Interviewer: Which surface does the binder cover? The target is a DUF309 domain-containing protein from Nitrososphaerota, and the binder is a 79-residue minibinder.

Target: MVCSTYRQQNRDMANQLLRYMVYLKNEKYLPQDASSILSLSRNILQDYKIIIRDARIATHFVELDMSIPSTVEIEKIKSKLSGIGSIVEIDRIVETDLDKKISLKMARELFNNEKYWKTHEVLEGTWKHTQGDERALLNGIILVAAALVHYQKGEQAICISILKRALVKLNNAYGNYHDIDIDSLKSQVTNMVNSAKVSSFKI

Starting binder: MRTREEILEAIHDVLEELAEVKNISLMYAIKLDLDGYSDEEKIKRLEAVIKEGEEKDSPKAKEVKRRLRELVEELKRVA

Folding the sequences together gives this model.
């Protein structure tokens, strides 16, 4: 479950929660382990009043989406989570208003590093200010990222359903869009839909 | 008369429109219409979306929700 807009609109100083993506090295987990990792993380951190929103499994990392009270020291969390994996990165999630060219370059880099949740967030910021064919194209790319978030949670049927909808939005798009090869993107998504086999890929 | 699949596709489109009008995430809209839920559970979740914040909705949000309600009723008839 993700409802960042509603929580951001209702955000106030009273709860003092800060949102982080915590990345743990992944040497043994598969997407079907996501719910077990989420439960384990919640159990490990139950005394800290931390909200662990989600766990997503990438090839080289486990992504823990969490909200942490500002009074909690991040270093103490690191040691507690080492049983799941070594922490390799901590990213503070902050709303930014980036220009389109920077956002699209960032989104491509995030996608190519399997950070699909953040990919969709960055692209939605751009999508809101677009119209016509560009808007449909961005909607399609956002749907691909959203589908791969579900893949990272072991939700393959949902992933395939969303990928089919992405192809509908991408139907009339072709060529390159800000260094993204749209023809290659459509081909790879089509292959995954037809084979019902999902994997990460580069754009 | 629309098929179940056509109704679900129309619901997807209206949820995307609602996300734009209310400035909420497309991923949130996608979660409300996930194939991983039974049609009964989809209906319950969609009705909750329609009701939430209804008194404070803009005229645009009210119109989009009106169309969503019509689609939910169509889904009930074929589900």
């Amino acid at each position: 479950m993700v409802c960042s807009t509603y929580r951001q609109q209702n955000r106030d100083m009273a709860n003092q929660l800060l949102r982080y993506m915590v990345y743990l090295k992944n040497e043994k987990y598969l997407p079907q382990d996501a719910s077990s990792i989420l439960s384990l993380s919640r159990n490990i951190l139950q005394d800290y009043k931390i909200i662990i929103r989600d766990a997503r499994i990438a090839t080289h990392f486990v992504e823990l989406d969490m909200s942490i009270p500002s009074t909690v020291e991040i270093e103490k969390i690191k040691s507690k989570l080492s049983g799941i994996g070594s922490i390799v990165e901590i990213d503070r999630i902050v709303e930014t208003d980036l220009d389109k060219k920077i956002s699209l370059k960032m989104a491509r880099e995030l996608f190519n590093n399997e950070k699909y949740w953040k990919t969709h967030e960055v692209l939605e910021g751009t999508w809101k200010h677009t119209q016509g064919d560009e808007r449909a194209l961005l909607n399609g790319i956002i749907l691909v990222a959203a589908a791969l978030v579900h893949y990272q949670k072991g939700e393959q049927a949902i992933c395939i359903s969303i990928l089919k909808r992405a192809l509908v939005k991408l139907n009339n798009a072709y060529g390159n869009y800000h260094d993204i090869d749209i023809d290659s993107l459509k081909s790879q998504v089509t292959n995954m839909v037809n084979s019902a086999k999902v994997s990460s890929f580069k754009i | 008369m629309r098929t179940r699949e056509e109704i679900l596709e129309a619901i997807h489109d209206v949820l995307e429109e609602l996300a734009e009008v209310k400035n909420i995430s497309l991923m949130y809209a996608i979660k409300l219409d996930l194939d991983g839920y039974s049609d009964e559970e989809k209906i319950k979740r969609l009705e909750a979306v329609i009701k939430e914040g209804e008194e404070k909705d803009s005229p645009k949000a009210k119109e989009v929700k009106r169309r969503l309600r019509e689609l939910v009723e169509e889904l009930k008839r074929v589900a």

Designer: A mostly helical face. The binder's first helix meets target residues R135, N139, R165 and K169, while its second lies against a largely nonpolar patch including I142, L143, A146, V149 and I162. All structures and outcomes here are computed predictions, untested by experiment.

Interviewer: The first mutant combines K22Q and M27L. In the binder's first helix K22 has no lasting target contact; in the second, M27 rests against the target's H120, A146 and V149. Which way does affinity move?

Designer: Downward, in the prediction, and no reliable binding pose emerges. Branched leaucine may fit that site less well than flexible methionine, though K22Q could contribute.

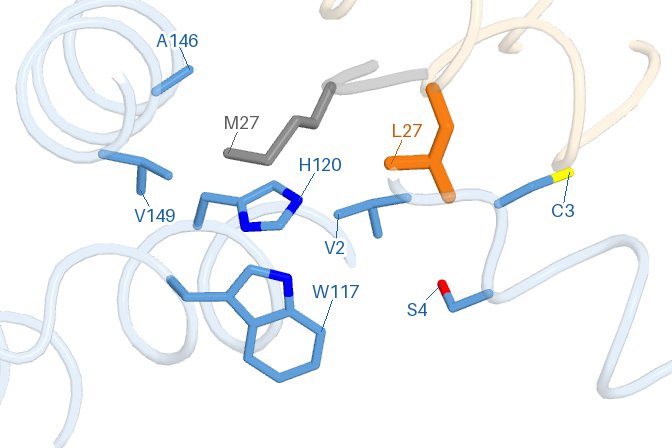
M27L is overlaid on the earlier pose near target H120, A146 and V149, with the old side chain gray, the new orange and target residues blue. In every panel, a dashed line is a polar contact in that particular model; the discussion ignores those that don't recur across predictions.

Interviewer: Next are E16A and Y28N. Binder E16, in the first helix, hydrogen-bonds to target N139 and pairs with K169; Y28, in the second, touches target C3. Is this a better binder?

Designer: No, it is predicted to be poorer, with an uncertain placement. Both substitutions shorten side chains that make contacts, so either could be responsible.

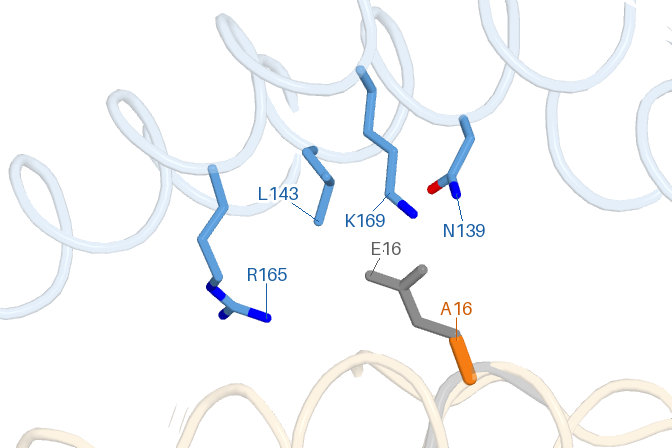
E16A is overlaid on the earlier pose beside target N139 and K169.

Interviewer: Binder L26, early in the second helix, lies against target E124, W127 and I142, and its backbone hydrogen-bonds to E124. Is L26A an improvement or a liability?

Designer: A predicted liability, leaving no dependable pose. In this starting design, leucine's nonpolar bulk may help seat the helix.

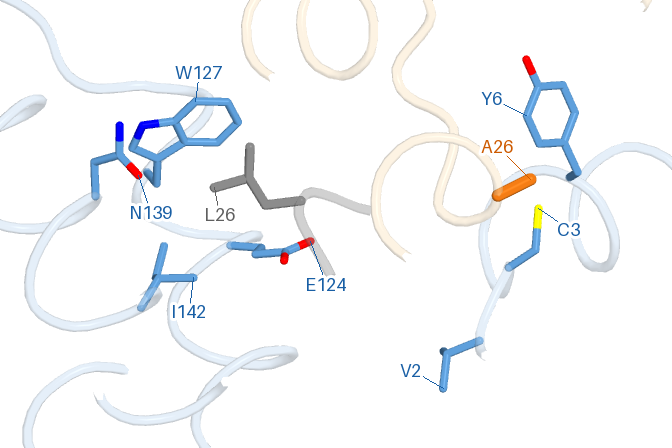
L26A is overlaid on the earlier pose near target E124, W127 and I142.

Interviewer: Now E16M replaces the binder's partner for N139 and K169, and K31E replaces a second-helix lysine that touches target M1 and hydrogen-bonds to its backbone. Would they disrupt binding?

Designer: No, predicted binding improves, and this mutant becomes the incumbent, the design to beat. M16 leans on target W127, while E31 touches and hydrogen-bonds to H150. Elsewhere, binder H12 reaches L143, and the backbones of M27 and D33 bond to H120 and R165 respectively, although S25 loses its bond to E124. Methionine suits an aromatic face and glutamate can accept histidine's hydrogen bond, but I cannot divide the credit.

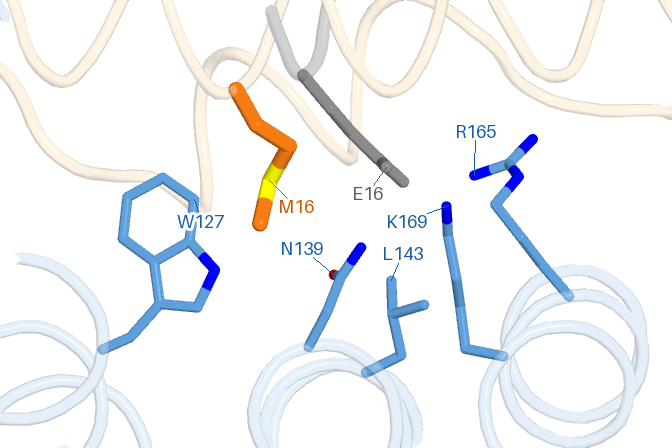
E16M is shown with target W127, N139 and K169.

Interviewer: Binder E9, in the first helix, forms a salt bridge with target K169. Briefly, E9Q and binding?

Designer: It impairs predicted binding severely, and the pose becomes unreliable. Glutamine keeps the size but drops the charge, suggesting that charge matters here.

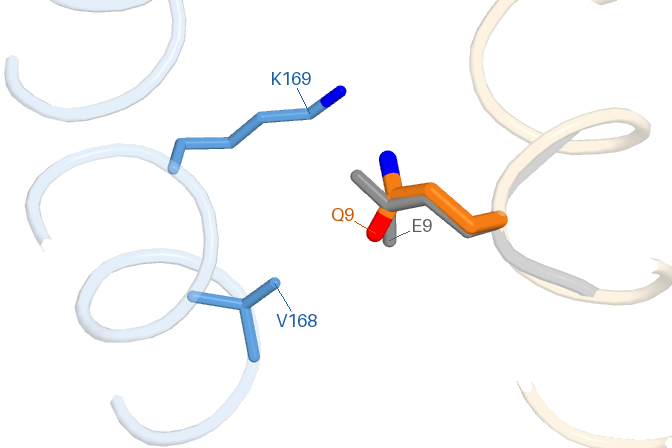
E9Q is overlaid on the earlier pose beside target V168 and K169.

Interviewer: Take I24L with M27N. Binder I24, in the loop between those helices, only grazes target E124. M27 has its backbone bond to H120 and sits against H120, A146 and V149. Where does affinity go?

Designer: Far downward, as modelled, with no trustworthy pose. Short, polar asparagine seems ill suited to that mostly nonpolar site, though I24L is not cleared.

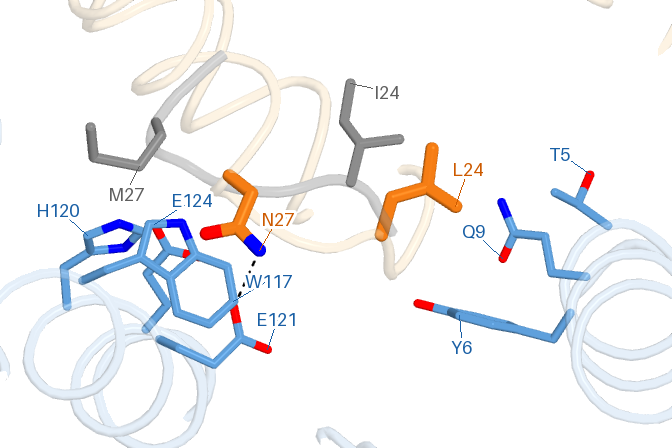
M27N and I24L are shown with target Y6, H120 and E124.

Interviewer: M16D and I24E replace the binder residues resting on W127 and brushing E124. Does this mutant outperform the incumbent?

Designer: No, it is predicted to be much poorer, without a settled pose. Aspartate offers tryptophan little nonpolar surface, and E24 might repel target E124. Either could hurt.

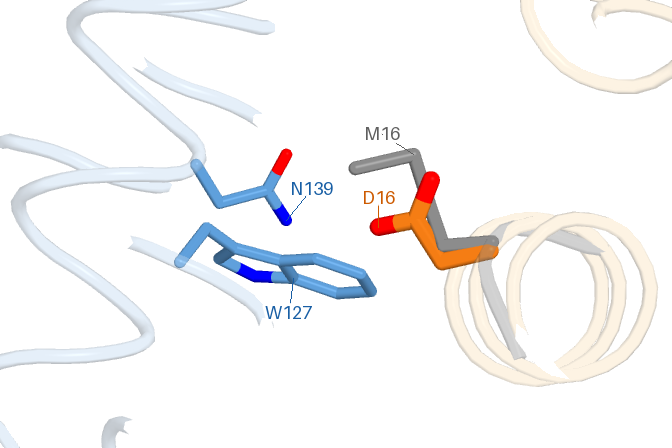
M16D is overlaid on the earlier pose near target W127 and N139.

Interviewer: Binder I30, in the second helix, nestles against target L143, A146 and I162; E52, in a loop, has no consistent contact. Do I30L and E52D help or hurt?

Designer: They hurt predicted binding badly, and the placement is uncertain. Moving isoleucine's branch might spoil a close fit, but E52D is not tested separately.

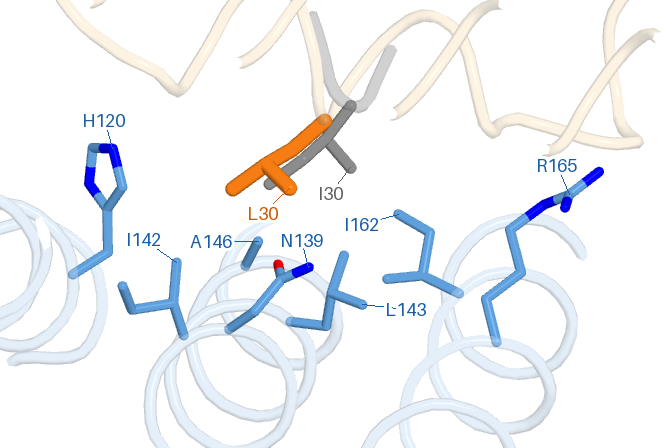
I30L is shown among target L143, A146 and I162.

Interviewer: Would M16V alone, at the binder's contact with W127, disrupt binding?

Designer: Yes, the predicted disruption is large, and no convincing pose remains. Valine is nonpolar too, so it probably lacks the reach, and it is also less comfortable in a helix.

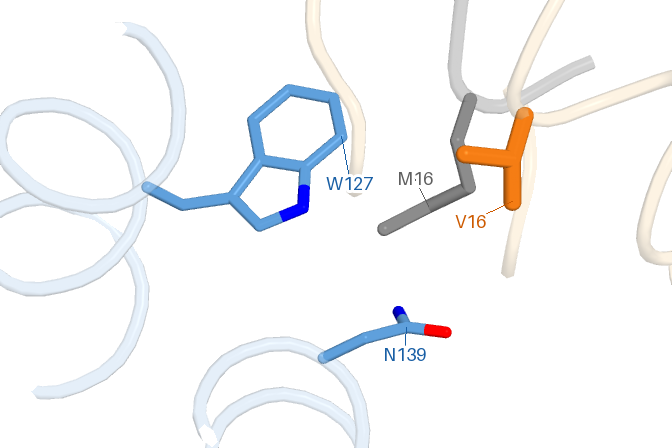
M16V is shown with target W127 and N139.

Interviewer: Binder S25, in the loop, lightly brushes target H120 and E124. In short, S25K and binding?

Designer: It impairs predicted binding. K25 lies against target E121 and forms a salt bridge with it, but binder H12 stops packing against R165, and E31 against H150. The new pairing may come at the expense of the wider fit.

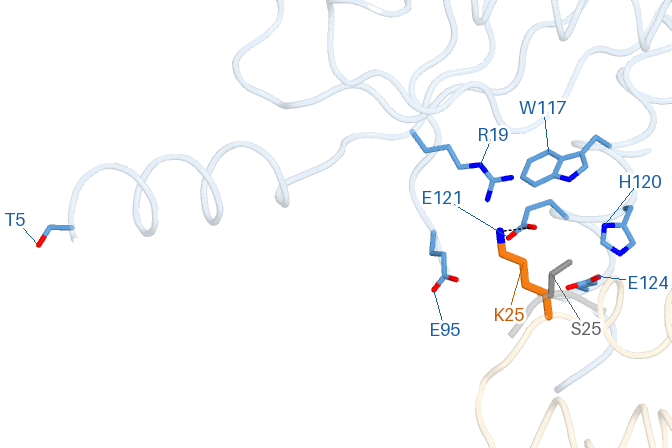
S25K is shown near target H120, E121 and E124.

Interviewer: Binder L34, in the loop after the second helix, touches target I158 and I162. Which way does L34Y move affinity?

Designer: Sharply upward in the prediction, making this the incumbent. Y34 spreads across A157, I158 and S161, though M27 loses its backbone bond to H120. The broad ring probably covers this stretch of target helix better than leucine.

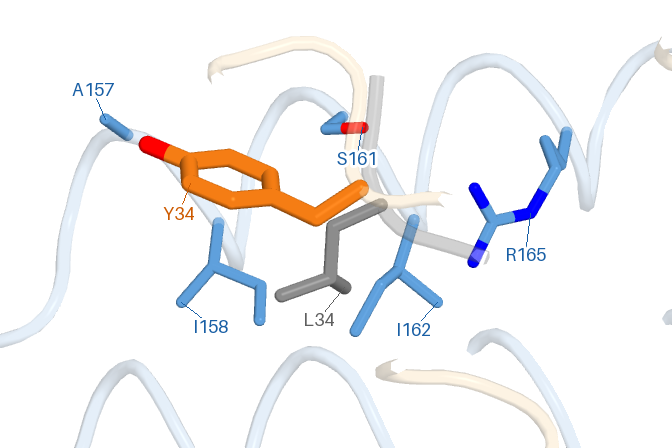
L34Y is shown with target A157, I158, S161 and I162.

Interviewer: E31L and Y34D come together. Binder E31 bonds to target H150 and touches H150 and I158; Y34 covers A157, I158 and S161. Is this the better binder?

Designer: No, it is predicted to be far poorer, with no secure pose. Leucine cannot make that hydrogen bond, and aspartate replaces a broad ring with a small charged group. Both are plausible causes.

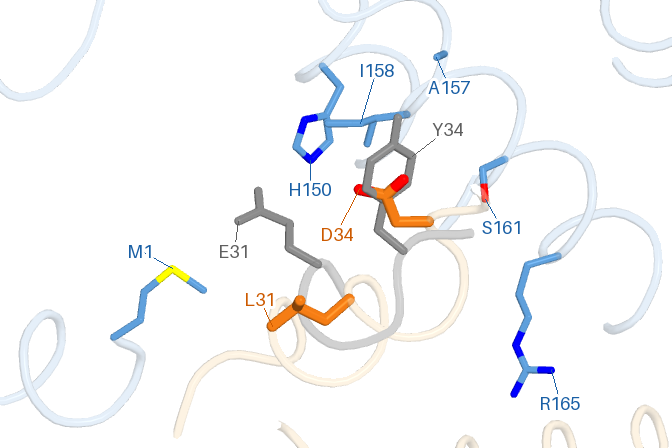
Y34D and E31L are shown with target H150, A157, I158 and S161.

Interviewer: Binder L26 still lies against E124, W127 and I142, with its backbone bond to E124. Is L26I an asset or a liability?

Designer: A liability, as computed. I26 keeps the bond and contacts H120, E124 and I142, but leaves W127, and E31 loses its hydrogen bond to H150. Branching beside the backbone may shift how the helix sits.

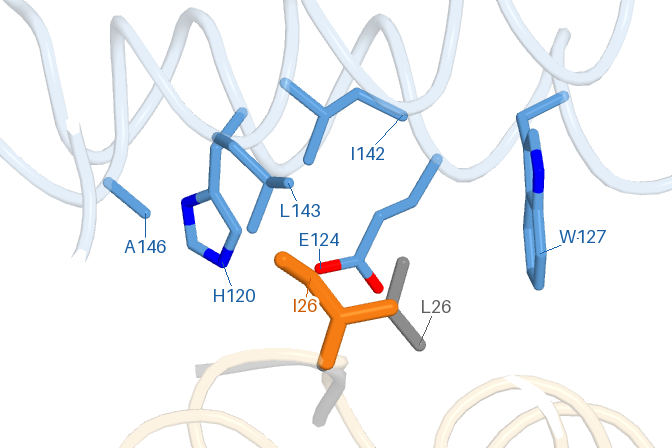
L26I is shown with target H120, E124, W127 and I142.

Interviewer: Now E9D shortens the binder's partner for K169, and L26A trims that same leucine. Would the pair disrupt binding?

Designer: No, it enhances predicted binding, and both enter the incumbent. D9 pairs with R165 as well as K169, while A26 retains only the backbone bond to E124. Binder I24 now touches target Y6, and D35 pairs with K164. Since L26A alone is unfavorable in the starting design, the strengthened interface may now spare leucine's bulk, or E9D may outweigh a cost. These mutants cannot tell us which.

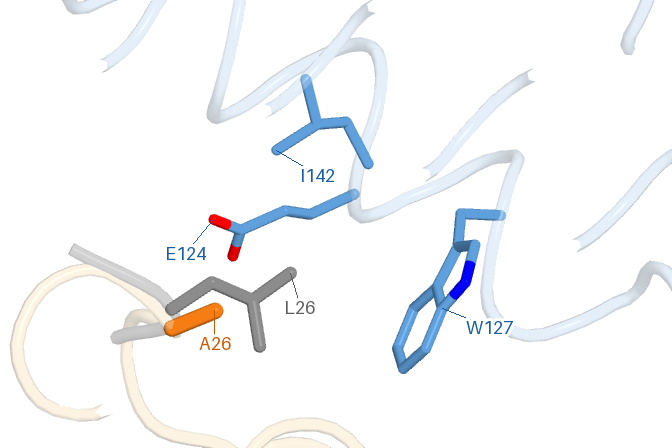
L26A is shown with target E124, W127 and I142.

Interviewer: Binder D33, ending the second helix, makes a salt bridge with target R165. Briefly, D33T and binding?

Designer: It impairs predicted binding. T33 hydrogen-bonds to R165 through side chain and backbone, but the A26 bond to E124 and the D35 pairing with K164 disappear. Neutral hydrogen bonds seem an incomplete replacement for the charge.

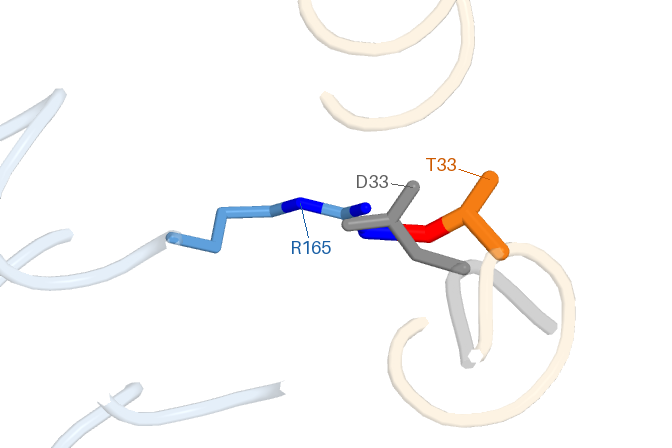
D33T is shown beside target R165.

Interviewer: Binder M27 still sits against H120, A146 and V149. In which direction does M27S take affinity?

Designer: Steeply downward, in the prediction. S27 holds no lasting contact. Binder D33 gains packing against R165, but I24 leaves Y6, and the bonds from A26 to E124 and E31 to H150 vanish. Serine probably leaves the site unfilled, loosening its neighbors.

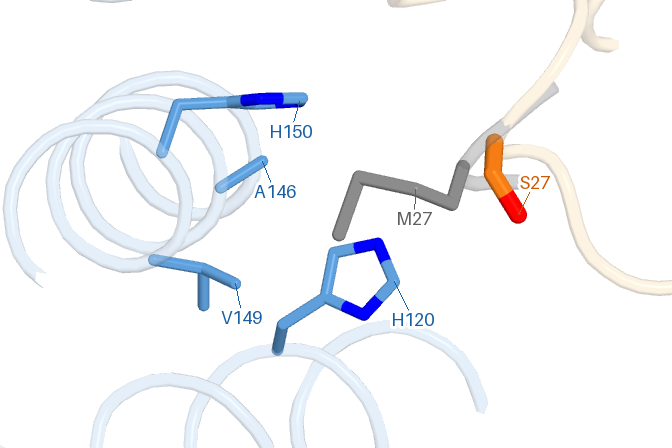
M27S is shown near target H120, A146 and V149.

Interviewer: Consider E31Y with D33L. Binder E31 bonds to H150 and touches H150 and I158, while D33 pairs with R165. Does this beat the incumbent?

Designer: No, predicted binding is much poorer. Y31 merely skims I158, and L33 rests against R165 without a salt bridge. Binder D9 also loses its pairing with R165, D35 its pairing with K164, and I30 its contact with A146. Removing acids from beside histidine and arginine probably costs more than the added bulk returns, though their shares are unknown.

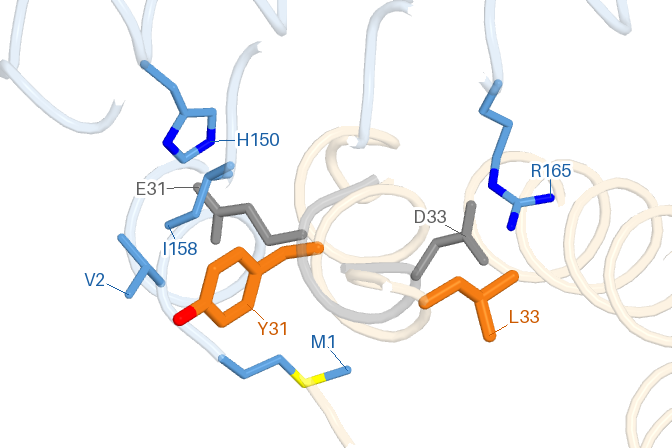
E31Y and D33L are shown with target H150, I158 and R165.

Interviewer: Which design comes out best overall?

Designer: The one carrying E9D, E16M, L26A, K31E and L34Y. It is predicted to bind far better than the start, with a confidently modelled interface.

Final binder: MRTREEILDAIHDVLMELAEVKNISAMYAIELDYDGYSDEEKIKRLEAVIKEGEEKDSPKAKEVKRRLRELVEELKRVA

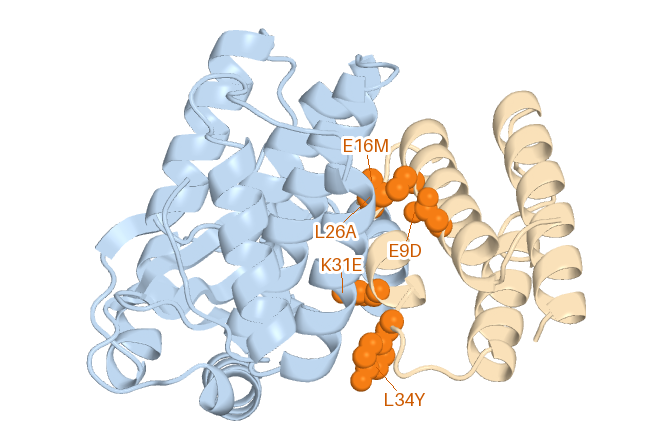
The final complex shows the target in pale blue, the binder in pale orange and side chains differing from the start as orange spheres.

Interviewer: What does this target want from a binder?

Designer: The predictions favor a nonpolar center bordered by acids. The center uses methionine at binder position 27 against H120, A146 and V149, and isoleucine at 30 against L143, A146 and I162. A long methionine at 16 reaches W127, and tyrosine at 34 covers A157, I158 and S161.

Around it, they favor negative charge at binder positions 9 and 33, facing the target's R165 and K169, and glutamate at 31 for H150, although 31 is never changed alone. Binder D13, E20 and D35 pair with K169, R135 and K164 respectively, but go untested. Position 26 depends on context: alanine appears in the best design yet weakens predicted binding in the starting one.

The predictions disfavor shortening 16 or 27, neutralizing 9 or 33, isoleucine at 26 and lysine at 25. Even a conservative swap or a new salt bridge can cost contacts elsewhere on this surface.